Scientist: One phenylalanine stands out at this site: a large aromatic side chain on a target helix, with a small alanine on either side. The target is a DUF2478 domain-containing protein from Paracoccaceae, and the binder is a small helical protein of 67 residues. Here are the two starting sequences.

Target: MLGYIIAEAGADRCLADLARRLDDAGIAFAGAIQRNTARSDGQPDDMDLRVIGTDRVIRISQSLGPGSAGCRLNAASLEEAAGLVAAALDTGAPRVLLLNRFGRQEAEGRGFRPLIGRALGEGVAVLTAVGAEYAEAFHAFAGDMGECLPADAARLFDWCREAVAVTPD

Starting binder: SRAYRILRRAVRERRELTEEEKAAVEAEPGDPAMRRLLRLLVQAKDPDGGLRRFFFEQFEELRRRRR

The two are predicted to dock like this:
Amino acid sequence: MLGYIIAEAGADRCLADLARRLDDAGIAFAGAIQRNTARSDGQPDDMDLRVIGTDRVIRISQSLGPGSAGCRLNAASLEEAAGLVAAALDTGAPRVLLLNRFGRQEAEGRGFRPLIGRALGEGVAVLTAVGAEYAEAFHAFAGDMGECLPADAARLFDWCREAVAVTPD
Amino acid sequence: SRAYRILRRAVRERRELTEEEKAAVEAEPGDPAMRRLLRLLVQAKDPDGGLRRFFFEQFEELRRRRR
Repeated sequence: MLGYIIAEAGADRCLADLARRLDDAGIAFAGAIQRNTARSDGQPDDMDLRVIGTDRVIRISQSLGPGSAGCRLNAASLEEAAGLVAAALDTGAPRVLLLNRFGRQEAEGRGFRPLIGRALGEGVAVLTAVGAEYAEAFHAFAGDMGECLPADAARLFDWCREAVAVTPD
Repeated sequence: SRAYRILRRAVRERRELTEEEKAAVEAEPGDPAMRRLLRLLVQAKDPDGGLRRFFFEQFEELRRRRR
């Protein structure tokens, strides 16, 4: 099962709350939770990923150089996070893959995108957040398989329980 | 296998499976992992490097491991 929420204000907090609910319920999951930190200099937020099941926090934002309107994402850092998430999937324990975002790197075929396909093929339910500017790319990737869900941690938790129940190991 | 030939052709031709092709793919015997991938391949409709390609690559890998 593949589900997504719209990446609006509060989406990161909603997914963090979902992660706490999965933990409390003893549902094995992998993935990454995003936390943004406002900068004192008025620049765009610092973006960090906490890799689930590890102590790793990976900064995925970077200082903009020439062409300051360009991508603020550090692609190498995102690939490092994806490698850690892949290692968690290799254990065979996760029942849910919780990914902070389907964004530019995923739209271009990198970042977490290969992990989504891998997880679904292995019977792991996937839940992510999709920004409006990448919705077309997400639907081209997911076809009819993506289910839009409300950004409500209790509703997402119920979806995860149902997804785990219909995909027995 | 028949399912492999059907799927490889559909992926190469960048087209959706016909209803007859879907039935033939779903009828292919296999262990639970193989059958999961076959069901996903019947559901996937993307022509250009989407989920269907990822599922097909996994299906090919499982076939190689079982030879």

What holds them together at the outset?

Colleague: Nobody has made or tested any of these binders; the structures and the effects on binding are all computed. In the starting model, Leu51 on the binder's helix 4 packs on target Phe141, Leu120, Ala142 and Met145, and its backbone hydrogen-bonds with that of Phe141. Binder Phe54 and Phe55 lie on the same helix. Phe54 packs on target Arg113, Pro114, Gly117 and Phe141, while Phe55 packs on Leu120, Gly121 and Met145. Gln58, further along, reaches the backbone of target Gly117. From helix 3, binder Arg36 and Leu37 cover target Gly121 to Gly123. In the loop between those helices, Lys45 forms a salt bridge with target Asp144, and the backbone of Gly49 hydrogen-bonds to Arg113.

Scientist: Would ordering p.Arg36Trp/p.Gln58Ser give me a better binder than I have now?

Colleague: No, a much worse binder is predicted, so the start remains the best design so far. Arg36 packs on target Glu122 and Gly123, and the Gln58 side chain hydrogen-bonds to the backbone of Gly117. The mutant has no trustworthy predicted pose, so its own contacts can't be read. One likely factor is that tryptophan lacks the positive charge arginine holds beside Glu122, but the two mutations aren't separated.

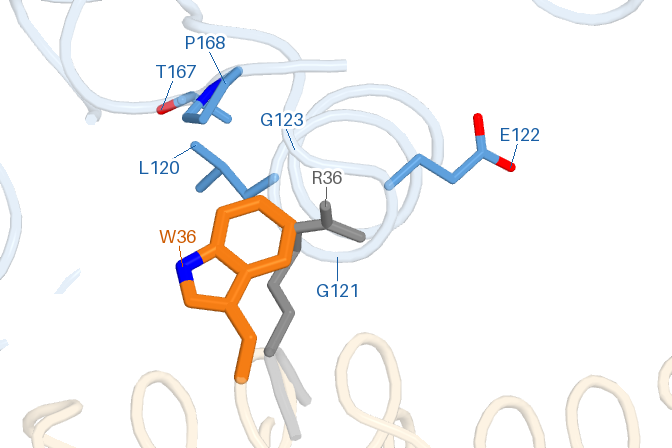
p.Arg36Trp laid onto the earlier design's pose, near target Glu122, Gly123 and Pro168; the old side chain is gray, the new one orange and the target blue. Throughout, dashed lines are the polar contacts of just the one model drawn; the discussion ignores those that don't recur across predictions.

Scientist: If it isn't too much trouble, could you let me know whether p.Leu51Ile/p.Phe54Ser/p.Phe55Leu is likely to hurt the interaction with the target?

Colleague: Yes, it likely hurts it badly, and the start is kept. All three positions sit on helix 4, against target Phe141, Gly117 and Leu120 respectively, among other residues. The model can't place the mutant reliably. Leucine at 55 is smaller than phenylalanine and not aromatic, which may weaken the packing on Leu120 and Met145. The shares of the three mutations stay unknown.

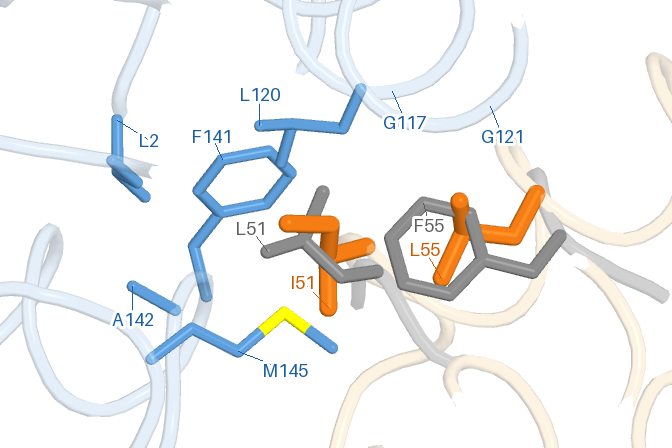
p.Leu51Ile and p.Phe55Leu, with target Leu120, Phe141 and Met145 among the residues drawn.

Scientist: Report the expected binding outcome of p.Lys45Asn/p.Gly50Tyr relative to the best design so far.

Colleague: Likely impaired by a wide margin; the start still stands. Lys45, in the loop, has its salt bridge with target Asp144. Gly50, at the beginning of helix 4, makes only slight contact with Arg113 and Phe141. No dependable pose comes back for the mutant. Asparagine is neutral, so it can't replace the salt bridge, a plausible part of the loss. The effect of Tyr50 can't be told apart from it.

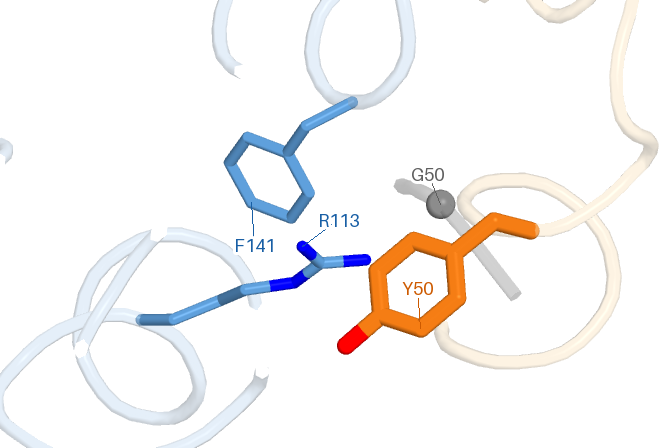
p.Gly50Tyr laid onto the earlier design's pose, near target Arg113 and Phe141.

Scientist: Would p.Gly49Glu/p.Phe54Lys/p.Phe55Leu make a better binder than the one I have?

Colleague: No, a far worse one is expected, and the start is retained. The Gly49 backbone bonds to target Arg113, Phe54 packs on that same arginine and its neighbors, and Phe55 packs on Leu120, Gly121 and Met145. The new arrangement can't be predicted with confidence. Lys54 would put a positive charge near Arg113, which probably doesn't help, though any of the three mutations could be to blame.

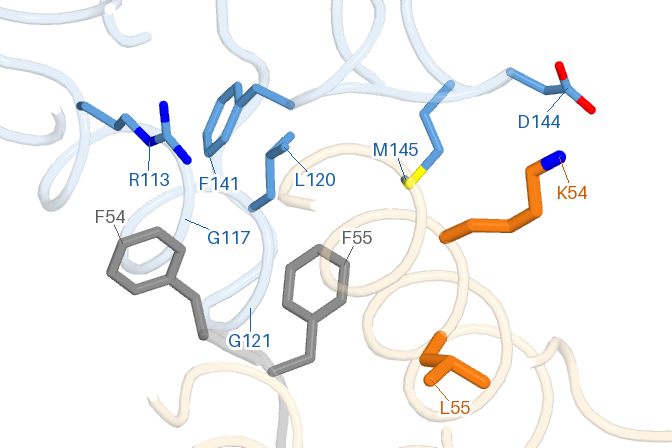
p.Phe55Leu and p.Phe54Lys laid onto the earlier design's pose, with target Arg113, Gly117, Leu120 and Met145 among the residues drawn.

Scientist: Is p.Ala24Val/p.Arg63Tyr likely to hurt the interaction?

Colleague: No, it should actually help: the mutant is predicted to be better and becomes the best design so far. Position 24 is on helix 2 and position 63 is late in helix 4. Neither touches the target steadily before or after the change, so the contacts don't explain the gain, nor which mutation brings it.

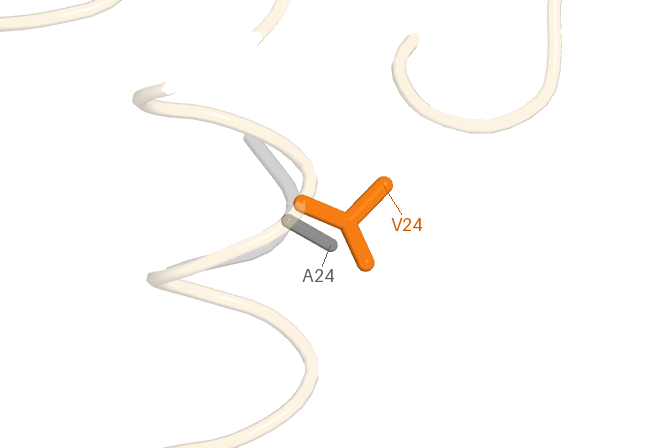
p.Ala24Val, with no target residue close enough to be drawn.

Scientist: Report the expected outcome of p.Gly30Glu/p.Gln58Lys against that new reference.

Colleague: Likely impaired, and heavily, so the Val24/Tyr63 design is kept. Gly30 is in a loop without steady target contact. Gln58 hydrogen-bonds through its side chain to the backbone of target Gly117, and now packs on Arg118 too. The mutant's pose is too uncertain to read. Lysine would bring positive charge close to Arg118, a possible reason for the loss, but Glu30 isn't ruled out.

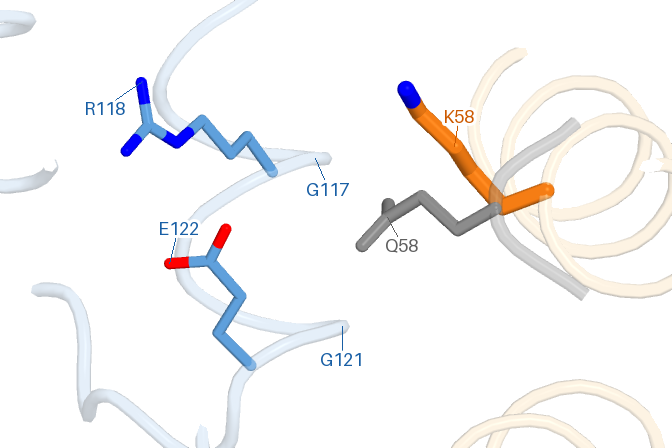
p.Gln58Lys, near target Gly117, Arg118, Gly121 and Glu122.

Scientist: Would ordering p.Leu40Pro/p.Asp46Glu/p.Phe55Leu get me a better binder?

Colleague: No, a much worse one by prediction, and the best design so far is unchanged. Leu40 on helix 3 and Asp46 in the loop only graze the target, the first near Leu120, Gly121 and Met145, the second near Ala140 and Phe141. Phe55 packs firmly on Leu120, Gly121 and Met145. The model settles on no clear pose. Losing the aromatic ring at 55 may contribute, but the three mutations arrive together.

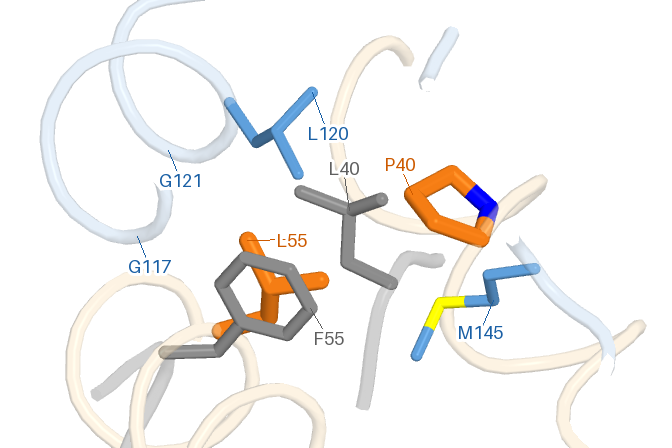
p.Phe55Leu and p.Leu40Pro, near target Gly117, Leu120, Gly121 and Met145.

Scientist: And p.Gly50Pro/p.Leu51Phe/p.Phe54Ile: does that likely hurt binding?

Colleague: Yes, it likely does, plainly though less drastically than the other losses so far. The Val24/Tyr63 design stays in place. Gly50 makes light contact with target Arg113 and Phe141. Leu51 packs on Leu120, Phe141 and Ala142 and shares backbone hydrogen bonding with Phe141, and Phe54 packs on Pro114, Gly117 and Phe141. The mutant's contacts can't be trusted. Phenylalanine is bulkier than leucine and may not fit at 51, but that is only one of three candidates.

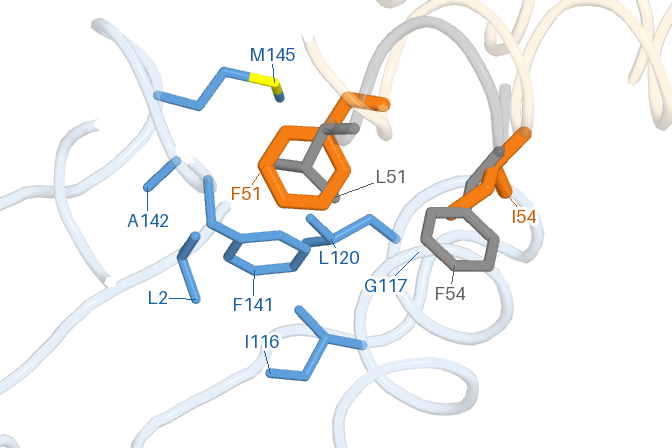
p.Leu51Phe and p.Phe54Ile, with target Gly117, Leu120, Phe141 and Ala142 among the residues drawn.

Scientist: What is the expected binding outcome of p.Leu37Val/p.Lys45Leu/p.Phe54His relative to the best design so far?

Colleague: Likely impaired by a large amount, so nothing is carried forward. Leu37 packs on target Gly121, Lys45 now only brushes Gly143 and Asp144, and Phe54 packs on Pro114, Gly117 and Phe141. Again there is no reliable pose to compare. Leucine at 45 replaces a positive charge with a greasy side chain near the acidic Asp144, which may be part of the problem. The design doesn't isolate it.

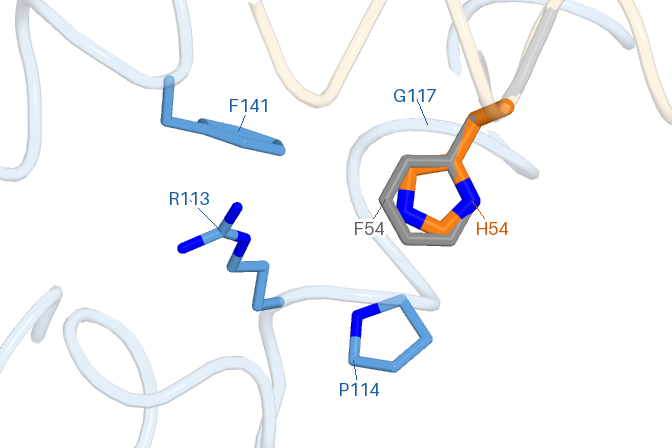
p.Phe54His, near target Arg113, Pro114, Gly117 and Phe141.

Scientist: Would p.Leu37Ala/p.Leu51Glu give me a better binder than I have now?

Colleague: No, a far worse binder is predicted, and the reference doesn't move. Leu37 covers target Gly121, and Leu51 lies against Leu120, Phe141 and Ala142. The prediction can't fix where the mutant sits. Glutamate would place a charge among those nonpolar side chains, a likely cost, though shrinking Leu37 to alanine could matter as well.

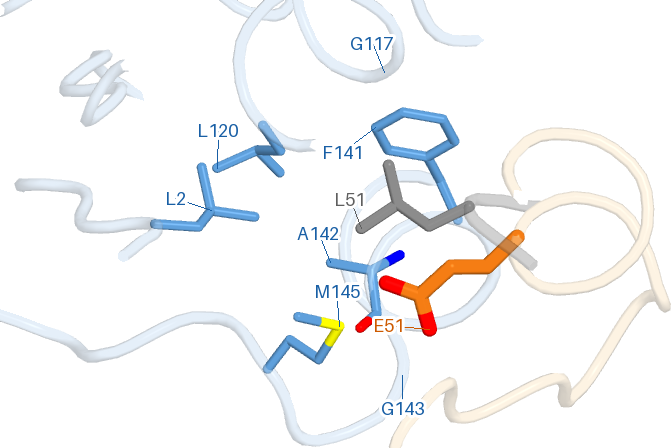
p.Leu51Glu laid onto the earlier design's pose, with target Leu120, Phe141, Ala142 and Met145 among the residues drawn.

Scientist: Could you let me know whether p.Leu51Ile/p.Gln58Ile is likely to hurt the interaction?

Colleague: Yes, it likely hurts it severely, so the Val24/Tyr63 design is still the one to beat. Leu51 has the same packing and backbone bonding as before, and Gln58 holds the backbone of target Gly117 while packing on Arg118. No usable pose emerges for the mutant. An isoleucine side chain can't hydrogen-bond, so the Gly117 link from position 58 would be gone. That probably counts, but Ile51 may share the blame.

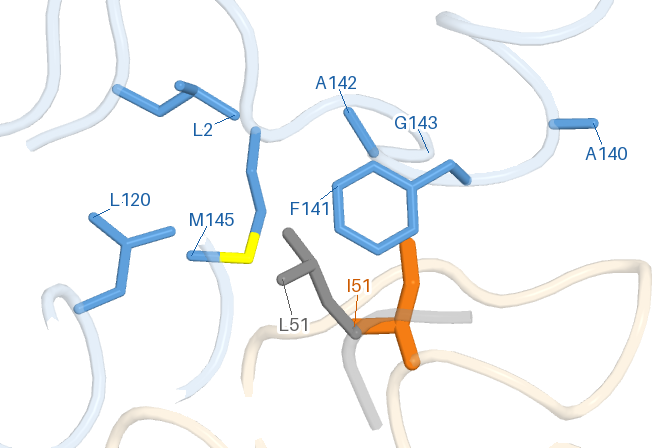
p.Leu51Ile laid onto the earlier design's pose, with target Leu120, Phe141, Ala142 and Met145 among the residues drawn.

Scientist: Report the expected outcome of p.Gly49Ser/p.Phe54Asn.

Colleague: Likely improved, by a large margin, and this mutant becomes the best design so far. The Gly49 backbone bond to target Arg113 gives way to light contact between Ser49 and residues 140 to 143. Phe54 packs on Pro114, Gly117 and Phe141, whereas Asn54 packs on Gly117 alone. Nearby, the backbones of binder Lys45 and Asp46 both gain hydrogen bonds to Asp144, and Asp46 packs on Gly143. Phe55 loses Gly121. The new loop contacts may account for the gain, but the credit can't be split between the two mutations.

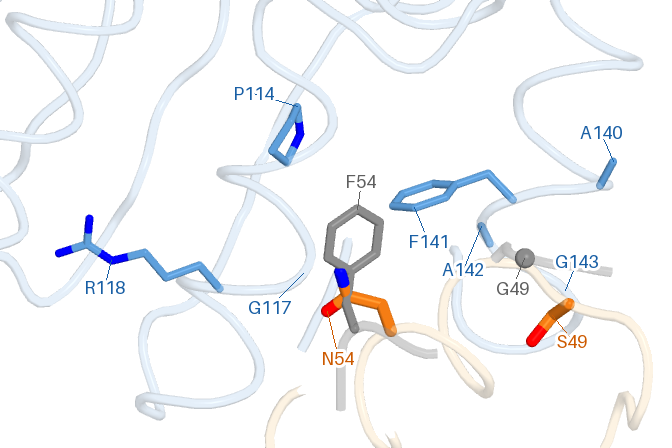
p.Phe54Asn and p.Gly49Ser, with target Gly117, Ala140, Phe141 and Gly143 among the residues drawn.

Scientist: Starting from there, would p.Gln43Arg/p.Gly50Pro be a better binder?

Colleague: No, an equivalent binder is predicted, so the Ser49/Asn54 design is kept. Gln43, at the end of helix 3, just grazes target Asp144, while Arg43 packs on Met145. Gly50 has backbone hydrogen bonds with Ala140 and Phe141; Pro50 packs on Phe141 instead. The Ser49 side chain gains a bond to the backbone of Phe141, and Asp46 loses its backbone bond to Asp144. Gains and losses seem to offset each other.

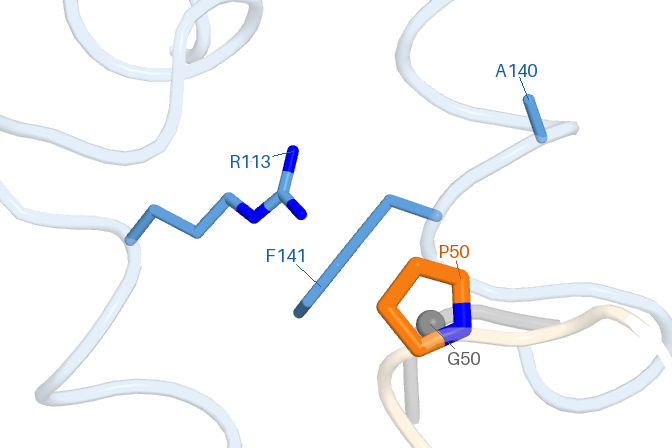
p.Gly50Pro, near target Arg113, Ala140 and Phe141.

Scientist: Is p.Lys45Gln/p.Gly50Pro likely to hurt the interaction with the target?

Colleague: Yes, very much so, and the best design so far stays put. The Lys45 backbone bonds to target Asp144, and the Gly50 backbone to Ala140 and Phe141. The mutant gives no firm pose. Pro50 is tolerated alongside Arg43, so suspicion falls on Gln45, which is neutral where lysine is positive beside Asp144. Still, Pro50 may depend on Arg43, so this isn't proof.

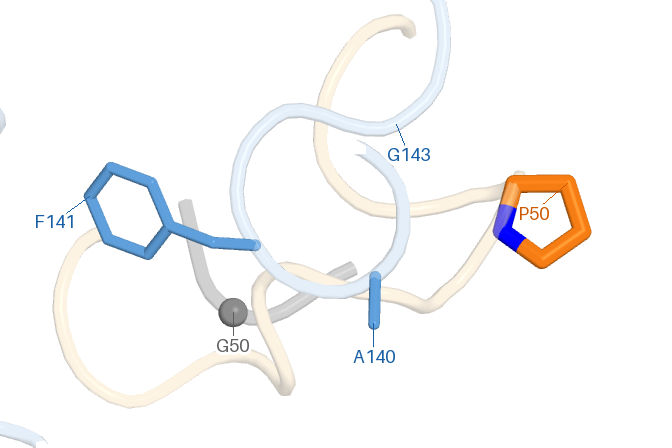
p.Gly50Pro laid onto the earlier design's pose, near target Ala140, Phe141 and Gly143.

Scientist: How does p.Leu37Met/p.Ala44Val compare with the reference?

Colleague: Likely impaired, a plain loss rather than a large one, and the reference is unchanged. Met37 still packs on target Gly121, as Leu37 does. In the loop, Ala44 barely meets Asp144 and Met145, while Val44 packs on Met145, and Gln43 now does too. On paper the contacts look no poorer, so they don't explain the result.

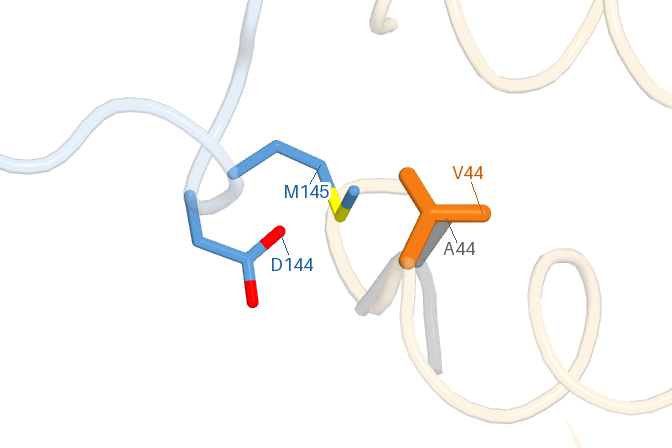
p.Ala44Val, near target Asp144 and Met145.

Scientist: Would ordering p.Leu37Phe/p.Leu51Val/p.Phe55Tyr improve on what I have?

Colleague: No, a far worse binder is expected, and the Ser49/Asn54 design holds. Leu37 packs on target Gly121; Leu51 packs on Leu120, Phe141, Ala142 and Met145; Phe55 packs on Leu120 and Met145. The mutant's pose is unreliable. Tyrosine keeps the ring at 55 but adds a polar hydroxyl, perhaps unwelcome near those nonpolar side chains. The other two mutations are equally open to suspicion.

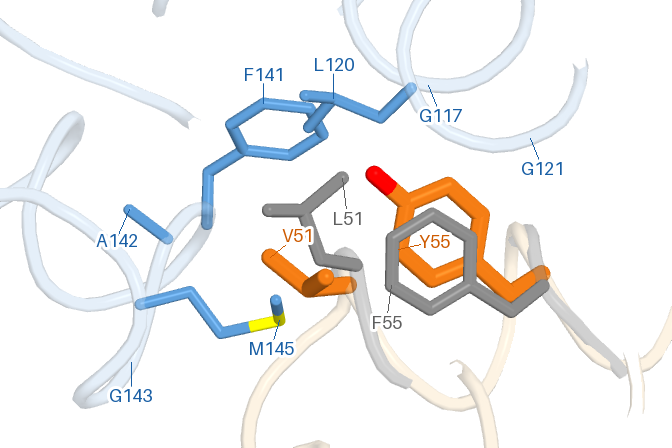
p.Leu51Val and p.Phe55Tyr laid onto the earlier design's pose, with target Leu120, Phe141 and Met145 among the residues drawn.

Scientist: What about p.Leu37Glu/p.Leu51Val: is it likely to hurt binding?

Colleague: Yes, it likely hurts it a great deal, so it isn't carried forward. The same Leu37 and Leu51 contacts are at stake, and the mutant can't be placed with confidence. Glu37 would bring a negative charge to Gly121, right beside target Glu122, which may be unfavorable. Val51, smaller than leucine, could also contribute.

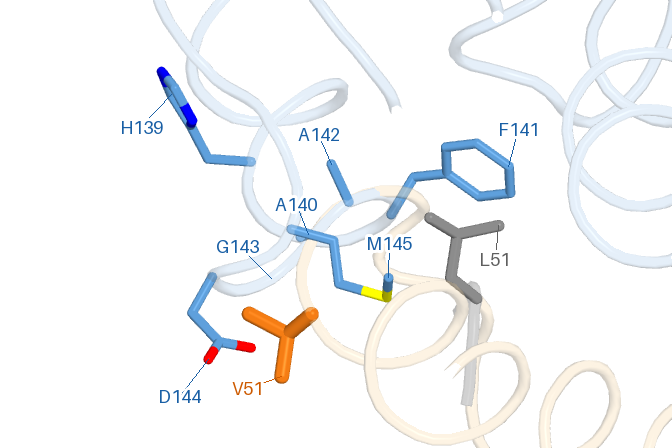
p.Leu51Val laid onto the earlier design's pose, with target Phe141, Ala142 and Met145 among the residues drawn.

Scientist: Report the expected outcome of p.Ser49Asp/p.Phe55Ile relative to the best design so far.

Colleague: Likely impaired, again by a wide margin, and the reference remains. Asp49 keeps the same light contacts with target residues 140 to 143 that Ser49 has. Phe55 packs on Leu120 and Met145, but Ile55 merely grazes Gly117, while binder Leu40 picks up Leu120. The smaller, non-aromatic Ile55 is the likelier culprit, though Asp49 isn't cleared.

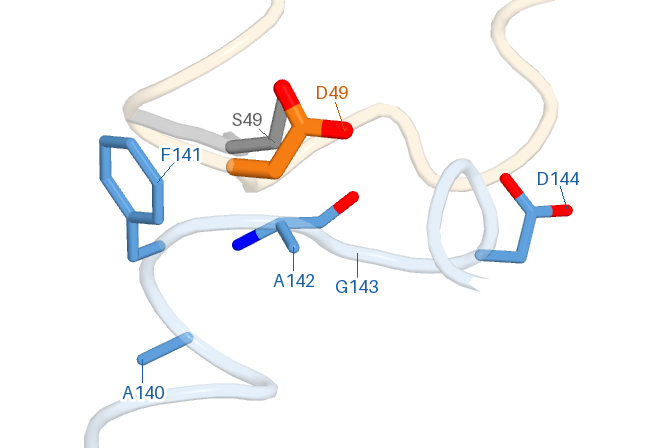
p.Ser49Asp, near target Ala140, Phe141, Ala142, Gly143 and Asp144.

Scientist: Would p.Val11Met/p.Gln43Arg/p.Gly50Pro give me a better binder than I have now?

Colleague: Yes, a better binder is predicted, and it becomes the best design so far. Arg43 packs on target Met145, Pro50 packs on Phe141 in place of the glycine's backbone bonds, and the Ser49 side chain bonds to the backbone of Phe141. Without Met11, the Arg43/Pro50 pair comes out about even, so the extra gain seems to depend on Met11. That residue is on helix 1 with no steady target contact, and the interface doesn't show why it helps.

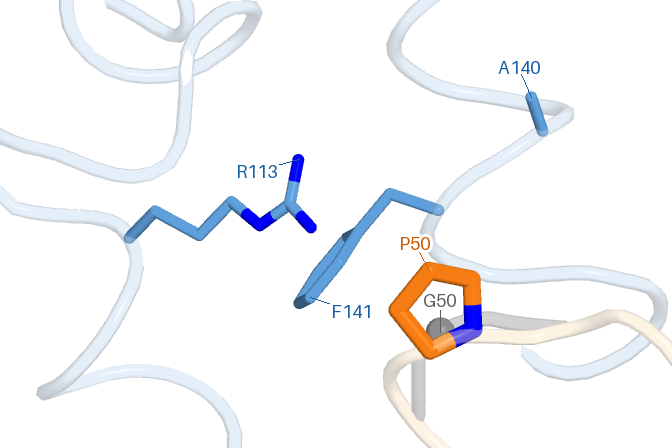
p.Gly50Pro, near target Arg113, Ala140 and Phe141.

Scientist: Which design finishes on top, and what does it look like?

Colleague: That last mutant is the overall best, predicted to be far better than the start. It carries Met11, Val24, Arg43, Ser49, Pro50, Asn54 and Tyr63.

Final binder: SRAYRILRRAMRERRELTEEEKAVVEAEPGDPAMRRLLRLLVRAKDPDSPLRRNFFEQFEELYRRRR

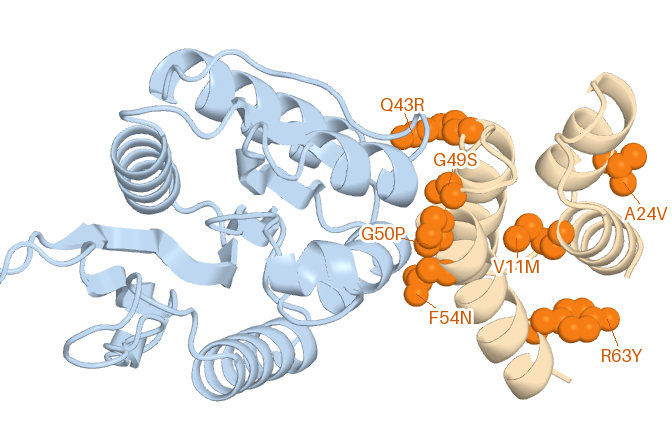
The whole final complex, target pale blue and binder pale orange, with the side chains that differ from the start as orange spheres.

Scientist: So what does this target want from a binder?

Colleague: The predictions favor a nonpolar core on helix 4. Leu51 belongs against target Leu120, Phe141, Ala142 and Met145: isoleucine, valine, phenylalanine and glutamate there all appear in losing mutants. Phe55 belongs on Leu120 and Met145, and leucine, isoleucine and tyrosine all fare badly. On helix 3, leucine is the safest choice at 37, facing Gly121; valine, alanine, phenylalanine and glutamate come with large losses, methionine with a smaller one.

Around that core, polar and charged groups have particular places. Keep Lys45 by Asp144, since asparagine, leucine and glutamine all accompany large losses. Keep Gln58 for the backbone of Gly117, where serine, lysine and isoleucine do poorly, and Arg36 by Glu122, where tryptophan does. At 54, asparagine on Gly117 is favored over the original phenylalanine, at least with Ser49; serine, lysine, isoleucine and histidine all sit in losing mutants. At 49, choose small, uncharged serine and avoid glutamate and aspartate. Pro50 looks acceptable beside Arg43, but not as a change to make regardless of its neighbors.

Almost all these mutations are tested in combination, so each is a leaning rather than a verdict. Finally, don't ignore positions away from the interface: Met11 and the Val24/Tyr63 pair are predicted to help without touching the target.